Changes to a minibinder against acyl carrier protein

The target is acyl carrier protein from Burkholderiaceae.

Target sequence: MKEDIKNIVAQILYLSGPEQVTDSASLFRELNMSSIDYVDLCYELKDKVDNRISLENLWPFNRMLLDPQCHTGTEWTDAGWQQVCDVMSWNGHEKCSLQDLYEHFSVNYIEHRIAQFS

Starting binder sequence: MLTRREEKERLKEELDAAKYEVFEEILRRHGEGIPEAELYRQARAALERKPKYYPYTSFQLGPSYEKFLEERRQ

Structure prediction before any mutation:
């Protein structure tokens, strides 16, 4: 699974090969993935890896930020933060911003998230 | 002739310009004290009225706004 994900990431970002994509590298921060790249990634993953993947379920935190039950406008609610921790499989993690969460969008995260759809 | 890569870069530039225009208008109408989540809700609504950019409007408004603010300070 990781090799297939890395090949897709390298193709989308025009990298020389999957070896340029480490398991934990932040795709948004370290590999400069754009909104357009994210959409391409979701479609390729849906087509080639797991057809349950969608734009909204792979990285759900942008949508959650806009839900008043999840986010007040300035901070996560306790309910919203619990959902973040459920997706991330974090226990007792201190609340952090959406901007901090972008550090965690990696090949490891994608594999983990896909396993949650089972 | 434009490659897929060049087409994506052109679209990225156009989307960034559209986002910046929307951010400027929201700040002008509501003031710079607007909560970020409210700014993002209004920006998403404005960009969704431009079907050329669907589905890209639901993602990465936060990083775009951070970059916008950075450039505005200069």
């Amino acid at each position: 699974m990781k090799e297939d994900i890395k090949n897709i990431v390298a193709q989308i970002l025009y990298l020389s090969g999957p070896e340029q994509v480490t398991d934990s590298a932040s795709l948004f921060r370290e590999l400069n993935m754009s909104s357009i790249d994210y959409v391409d990634l979701c479609y390729e993953l849906k087509d080639k890896v797991d057809n349950r993947i969608s734009l909204e379920n792979l990285w759900p935190f942008n949508r959650m930020l806009l839900d008043p039950q999840c986010h007040t406008g300035t901070e996560w609610t306790d309910a919203g933060w619990q959902q973040v921790c459920d997706v991330m499989s974090w226990n007792g993690h201190e609340k952090c911003s959406l901007q901090d969460l972008y550090e965690h969008f990696s090949v490891n995260y994608i594999e983990h998230r896909i396993a949650q759809f089972s | 002739m434009l490659t897929r890569r060049e087409e994506k870069e052109r679209l990225k530039e156009e989307l960034d310009a559209a986002k910046y225009e929307v951010f400027e208008e929201i700040l002008r109408r509501h003031g710079e004290g607007i909560p970020e989540a409210e700014l993002y809700r209004q920006a998403r609504a404005a960009l969704e009225r431009k079907p050329k950019y669907y589905p890209y409007t639901s993602f990465q408004l936060g990083p775009s706004y951070e970059k916008f603010l950075e450039e505005r300070r200069q």

All structures and binding outcomes here are computed, not measured.

1. Binder A37, in helix 2, rests against target G73. Does the A37->K variant enhance binding? Prediction: No, it reduces binding, and the starting design remains the incumbent, the best so far. The variant cannot be placed reliably on the target, so its contacts are unknown. Lysine may be too long to sit beside this target loop.

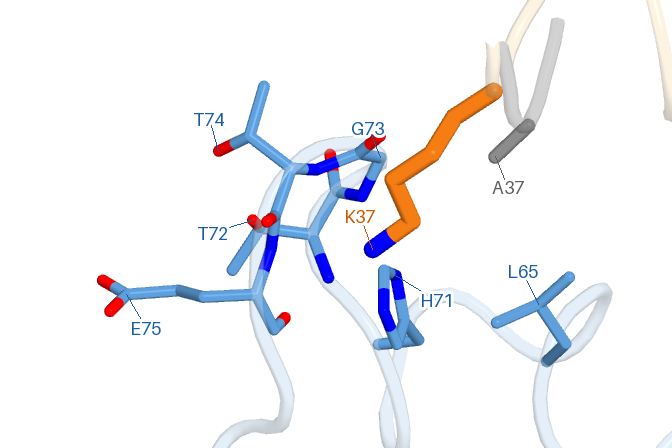
A37->K overlaid on the incumbent's pose near target L65 and H71 to E75, with the old side chain gray, the new one orange and target residues blue. These views use one predicted model apiece and draw its polar contacts as dashes; the text follows the consensus of the predictions, so the two can differ.

2. Binder Q60, in the loop before helix 3, touches target F28 and S35. Does Q60->D damage the interface? Prediction: No, it likely benefits binding greatly, and this variant becomes the incumbent. Aspartate keeps both contacts, adds target S34, and hydrogen-bonds to the backbone and side chain of S35. Its short carboxylate probably suits the exposed backbone amides where a target helix begins.

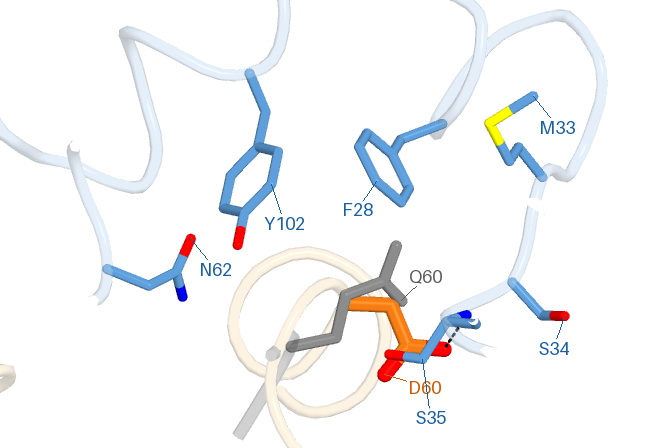
Q60->D beside target F28, S34 and S35.

3. Binder loop residue F59 packs against target S35, Y38, V39 and L55, and its backbone hydrogen-bonds to S35 and Y102. Is F59->L tolerated without loss of affinity? Prediction: No, modelled affinity falls. Leucine keeps target Y38 and Y102 and reaches N62, but loses the rest. The broad ring probably fills this hydrophobic patch better.

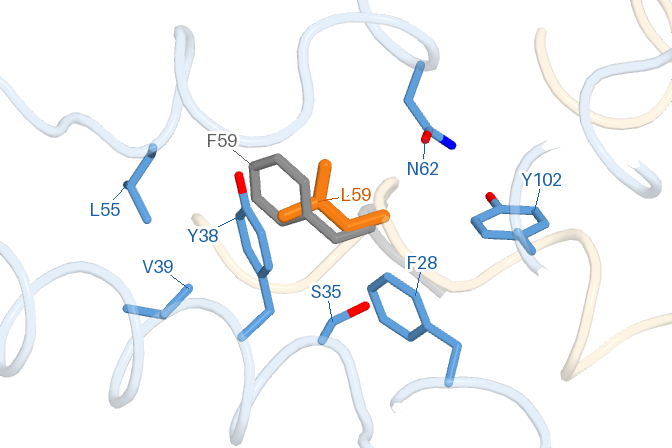
F59->L among target S35, Y38, V39, L55, N62 and Y102.

4. In binder helix 2, Y40 touches target L65 and L98, while R44 meets target L66. How would binding shift with Y40->V + R44->A? Prediction: It would probably strengthen, and both changes carry forward. Valine only grazes target L65 and L98, alanine keeps L66, and binder E36 gains a hydrogen bond to target Q99. Smaller side chains may let the helix settle better, though neither change can be credited alone.

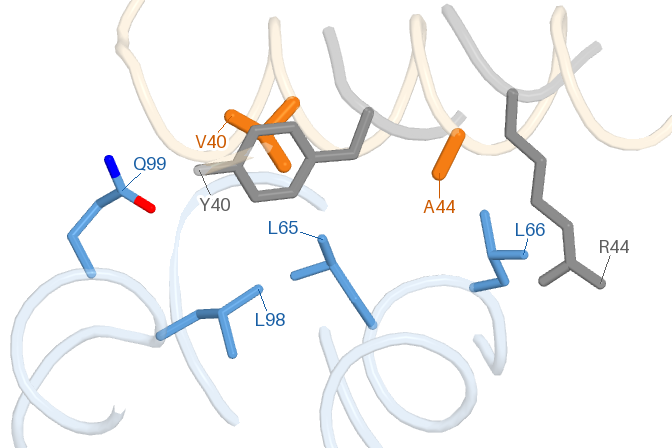
Y40->V + R44->A near target L65, L66, L98 and Q99.

5. Binder R5, in helix 1, lies against target Y14. How would R5->F change engagement with the target? Prediction: It weakens engagement. Phenylalanine still meets Y14, but binder P55 loses target V39 and L55, and binder K12 loses target S34. The cost may lie in those other losses, since the local contact does not explain it.

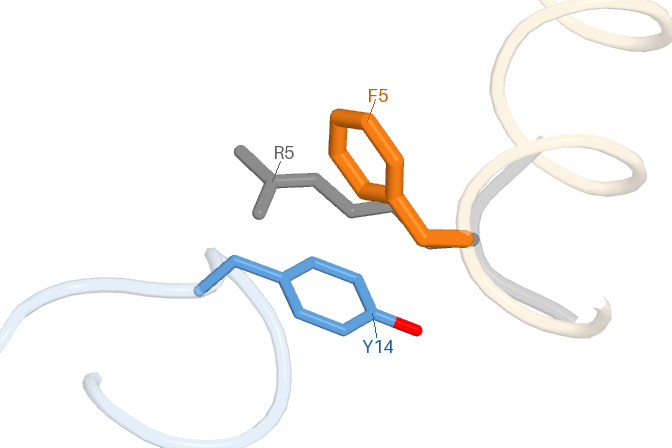
R5->F beside target Y14.

6. Binder loop residue T57 only brushes target S35. If we introduce T57->H, should we expect the binder to improve? Prediction: No, expect a decline. Histidine makes equally little contact with S35. Contacts elsewhere come and go, including loss of the hydrogen bond from binder E36 to target Q99, but no clear cause emerges.

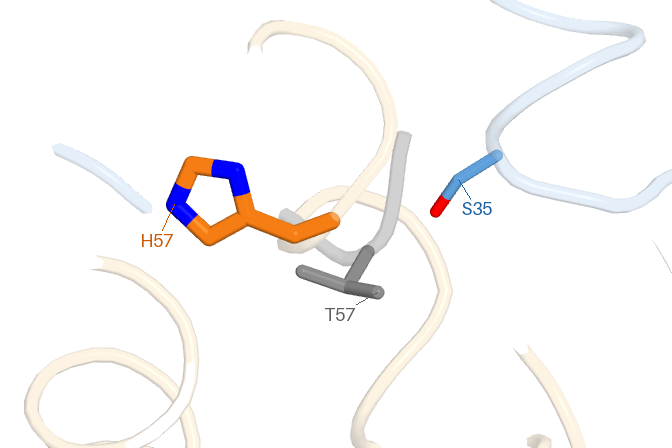
T57->H beside target S35.

7. Binder A37 now skims target L65, H71, G73 and T74, while binder D60 touches target F28 and S34 and hydrogen-bonds to S35. Does A37->V + D60->S enhance binding? Prediction: No, it sharply reduces binding. Valine packs against target G73, but serine holds no lasting contact. Losing the aspartate's bonds is a plausible cause, although the two changes are not separated here.

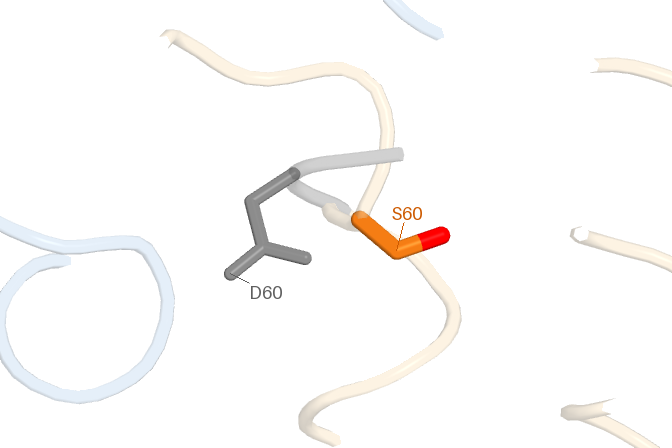
D60->S, with the incumbent overlaid on the variant's pose and no target residue near enough to draw.

8. Binder E66, in helix 3, forms a salt bridge with target R29 and a hydrogen bond with Q99. Does E66->Q damage the interface? Prediction: Yes, binding likely suffers badly. The variant's placement is too uncertain to read contacts from. Glutamine is similar in size but neutral, which suggests that the charge facing R29 matters.

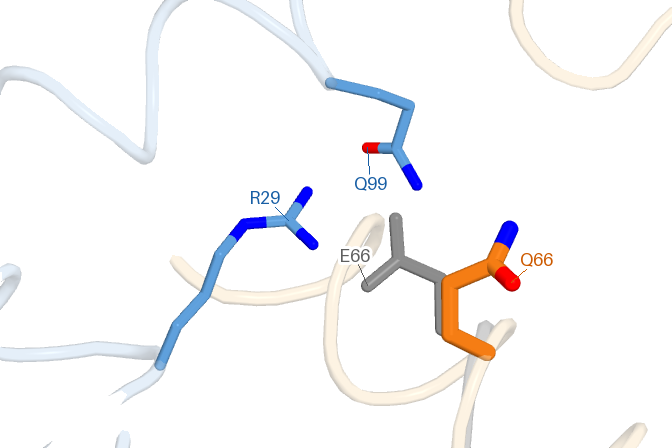
E66->Q overlaid on the incumbent's pose near target R29 and Q99.

9. Binder G62, in helix 3, hydrogen-bonds through its backbone to target Q99. Is G62->L tolerated without loss of affinity? Prediction: Yes, and computed affinity even improves, making this the incumbent. Leucine keeps that bond and packs against target L98, Q99 and Y102, probably covering hydrophobic surface that glycine leaves open. Binder E36 also gains contact with target S97 and L98.

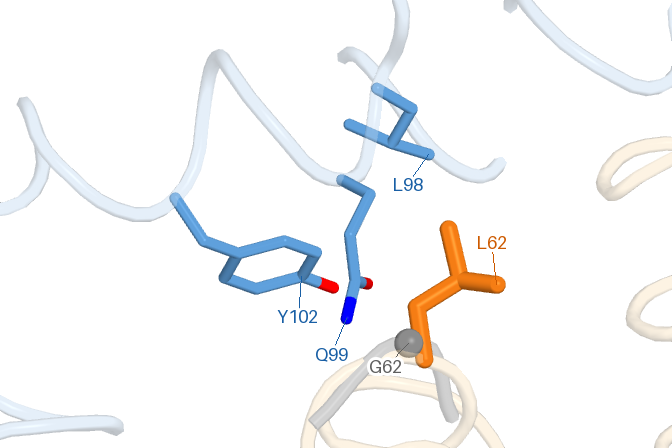
G62->L among target L98, Q99 and Y102.

10. Binder R4 hardly reaches target Y14, while its neighbour R5 rests on it. How would binding shift with R4->E + R5->Y? Prediction: It would probably not shift, and the incumbent stays. Glutamate remains at the fringe of Y14, and tyrosine takes over the packing. This edge appears to accept the pair, though opposing effects could cancel.

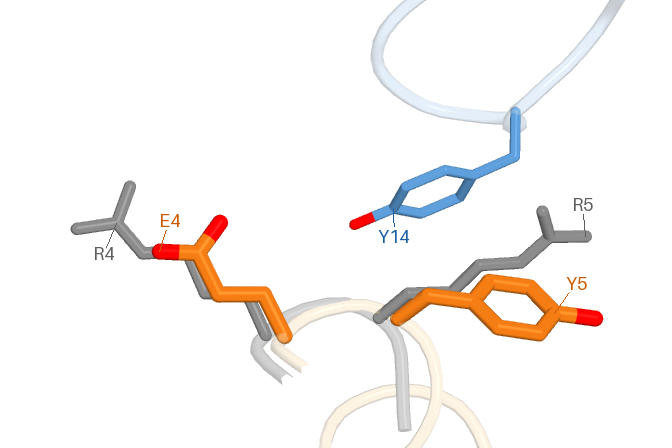
R4->E + R5->Y beside target Y14.

11. Binder D60 sits against target F28, S34 and S35, hydrogen-bonding to the last. How would D60->N change engagement with the target? Prediction: It greatly weakens engagement. Asparagine retains only packing against S35, without the hydrogen bonds. Because its shape is so close to aspartate's, the charged carboxylate is probably what this site favors.

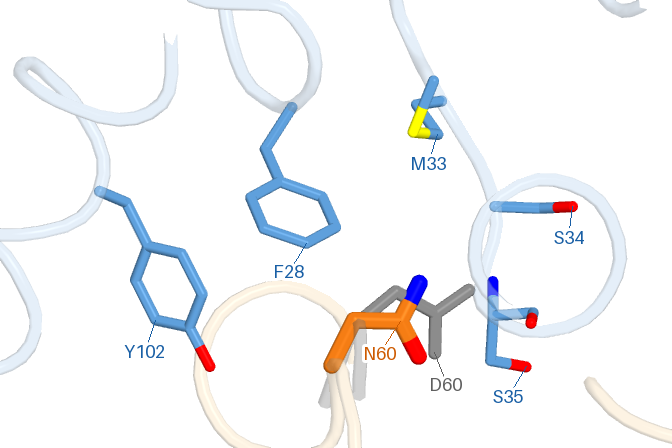
D60->N near target F28, S34 and S35.

12. Binder E36, in helix 2, touches target L65, S97 and L98 and hydrogen-bonds to the backbone of L98 and Q99. If we introduce E36->P, should we expect improvement? Prediction: No, expect weaker binding. Proline finds no consistent contact with the target, presumably because its compact, nonpolar ring cannot replace glutamate's reach or hydrogen bonds.

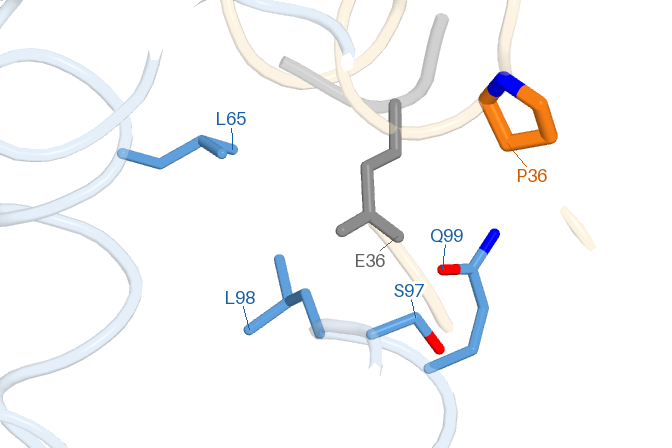
E36->P near target L65, S97, L98 and Q99.

13. Binder K67, in helix 3, makes only glancing contact with target N32. Does K67->L enhance binding? Prediction: No, it reduces binding severely. Leucine has no stable partner on the target, and binder K12 loses its packing with target I36 and salt bridge with D37. The slight original contact does not explain so large an effect.

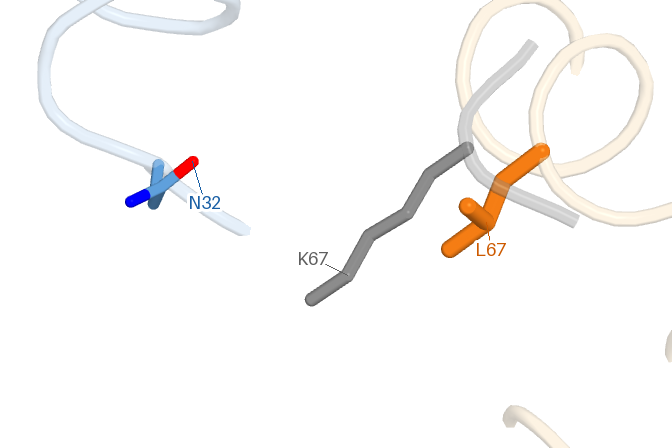
K67->L near target N32.

14. Binder E36 bonds to the backbone of target L98 and Q99, and binder A37 now packs against target L65 and G73. Does E36->Q + A37->G damage the interface? Prediction: Yes, binding likely suffers greatly. Glutamine merely brushes target G73 and Q99, while glycine forms a backbone-to-backbone hydrogen bond with G73. Lost charge, a more flexible helix, or both may be responsible.

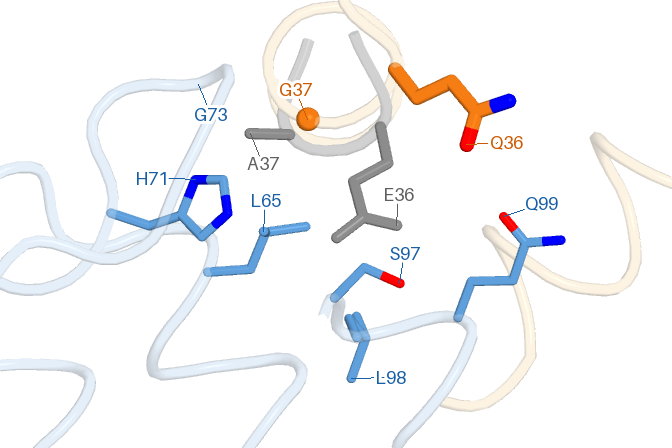
E36->Q + A37->G near target L65, G73, L98 and Q99.

15. Besides its bonds to the target backbone, binder E36 lies along target L65, S97 and L98. Is E36->S tolerated without loss of affinity? Prediction: No, expected affinity drops steeply. Serine makes no sustained contact. Although it can form hydrogen bonds, it is uncharged and probably too short to reach this backbone.

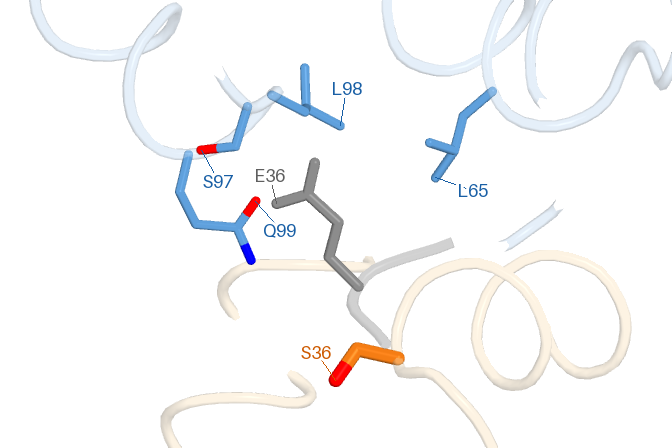
E36->S near target L65, S97, L98 and Q99.

16. Binder L62 nestles against target L98, Q99 and Y102. How would binding shift with L62->N? Prediction: It would likely weaken a great deal. The binder moves on the target, and asparagine keeps no dependable contact. A polar amide seems a poor match for the largely hydrophobic surface that leucine covers.

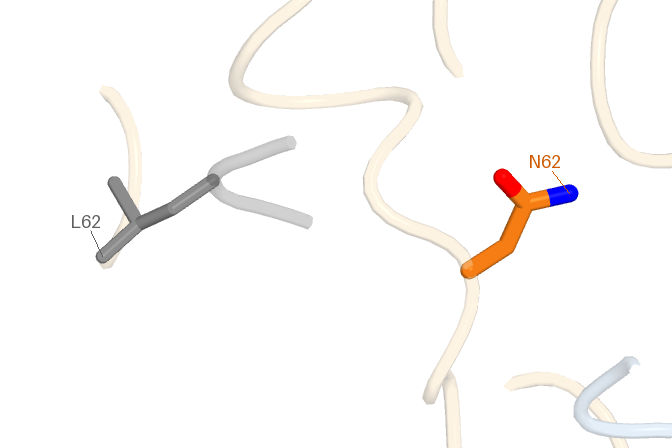
L62->N, with the incumbent overlaid on the variant's pose and no target residue near enough to draw.

17. Binder F59 now packs against target S35, Y38 and L55, with backbone bonds to S35 and Y102. How would F59->V change engagement? Prediction: It weakens engagement sharply. Valine touches target F28, S35, Y38 and W59 and keeps the Y102 bond, but loses L55 and the S35 bond. Leucine shares those losses, suggesting that the ring's reach matters.

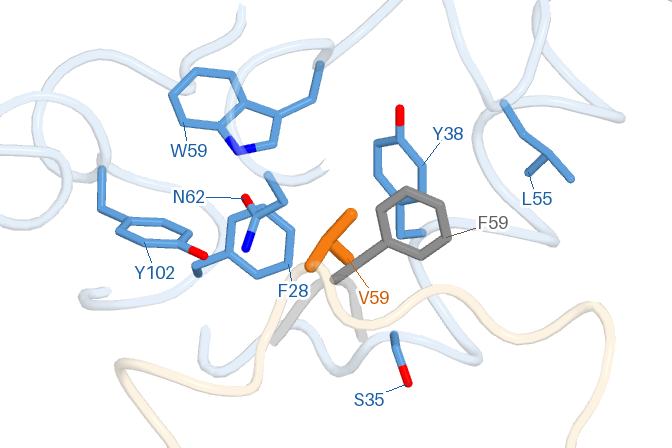
F59->V among target F28, S35, Y38, L55, W59 and Y102.

18. Binder R4 just grazes target Y14. If we introduce R4->W, should we expect improvement? Prediction: No, expect no meaningful change, so the incumbent stays. Tryptophan likewise scarcely meets Y14. The position probably lies too far toward the edge for a large ring to add useful packing.

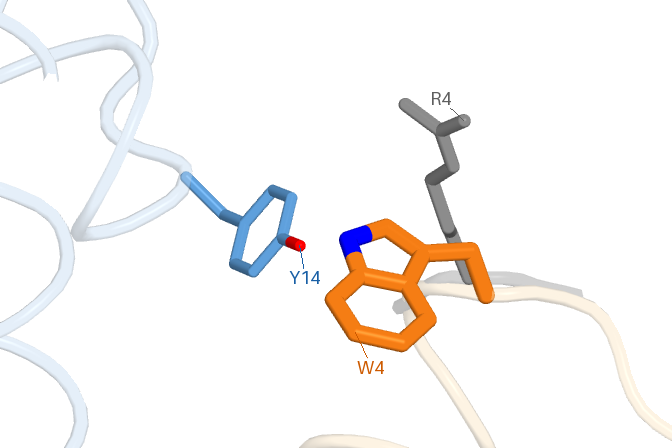
R4->W near target Y14.

19. Binder K12, in helix 1, touches target I36 and forms a salt bridge with D37. Does K12->F enhance binding? Prediction: No, it greatly reduces binding. Phenylalanine keeps I36 but cannot pair with the acidic D37, a likely source of the loss. Binder E36 also gives up contacts with target S97 and the L98 backbone.

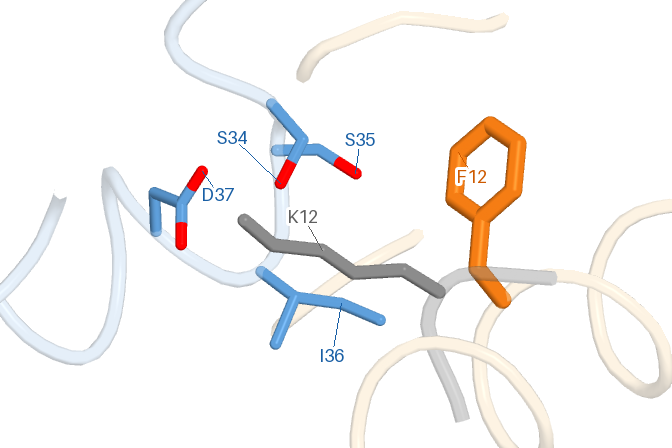
K12->F near target S34, S35, I36 and D37.

The best design overall carries Y40->V + R44->A + Q60->D + G62->L. It is predicted to bind far better than the start, with a confidently modelled interface.

Final binder sequence: MLTRREEKERLKEELDAAKYEVFEEILRRHGEGIPEAELVRQAAAALERKPKYYPYTSFDLLPSYEKFLEERRQ

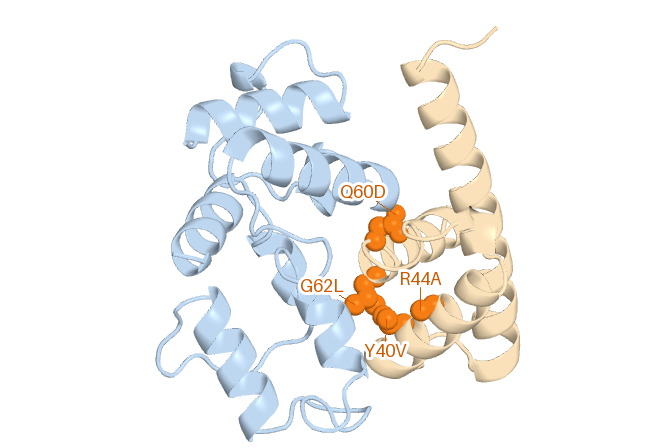
The whole final complex, with the target pale blue, the binder pale orange and side chains that differ from the start as orange spheres.

The predictions favor acidic binder side chains at particular sites: a short D60 at target S35, a longer E36 at the backbone of target L98 and Q99, and E66 opposite target R29. Helix 1 supplies positive charge, with binder K12 pairing with target D37. Binder K8 pairs with target D37 and D40, although no variant tests it.

For packing, they favor an aromatic binder F59 against target Y38 and L55, and a hydrophobic binder L62 against target L98 and Y102. The smaller binder V40 and A44 are favored as a pair near target L65 and L66, while binder position 4 appears permissive.

On the binder, the predictions argue against neutralizing those acids, even with their matching amides, shrinking F59, making position 62 polar, or trading K12 for a hydrophobic ring. They also disfavor R5->F, A37->K, T57->H and especially K67->L, for reasons the contacts leave unclear.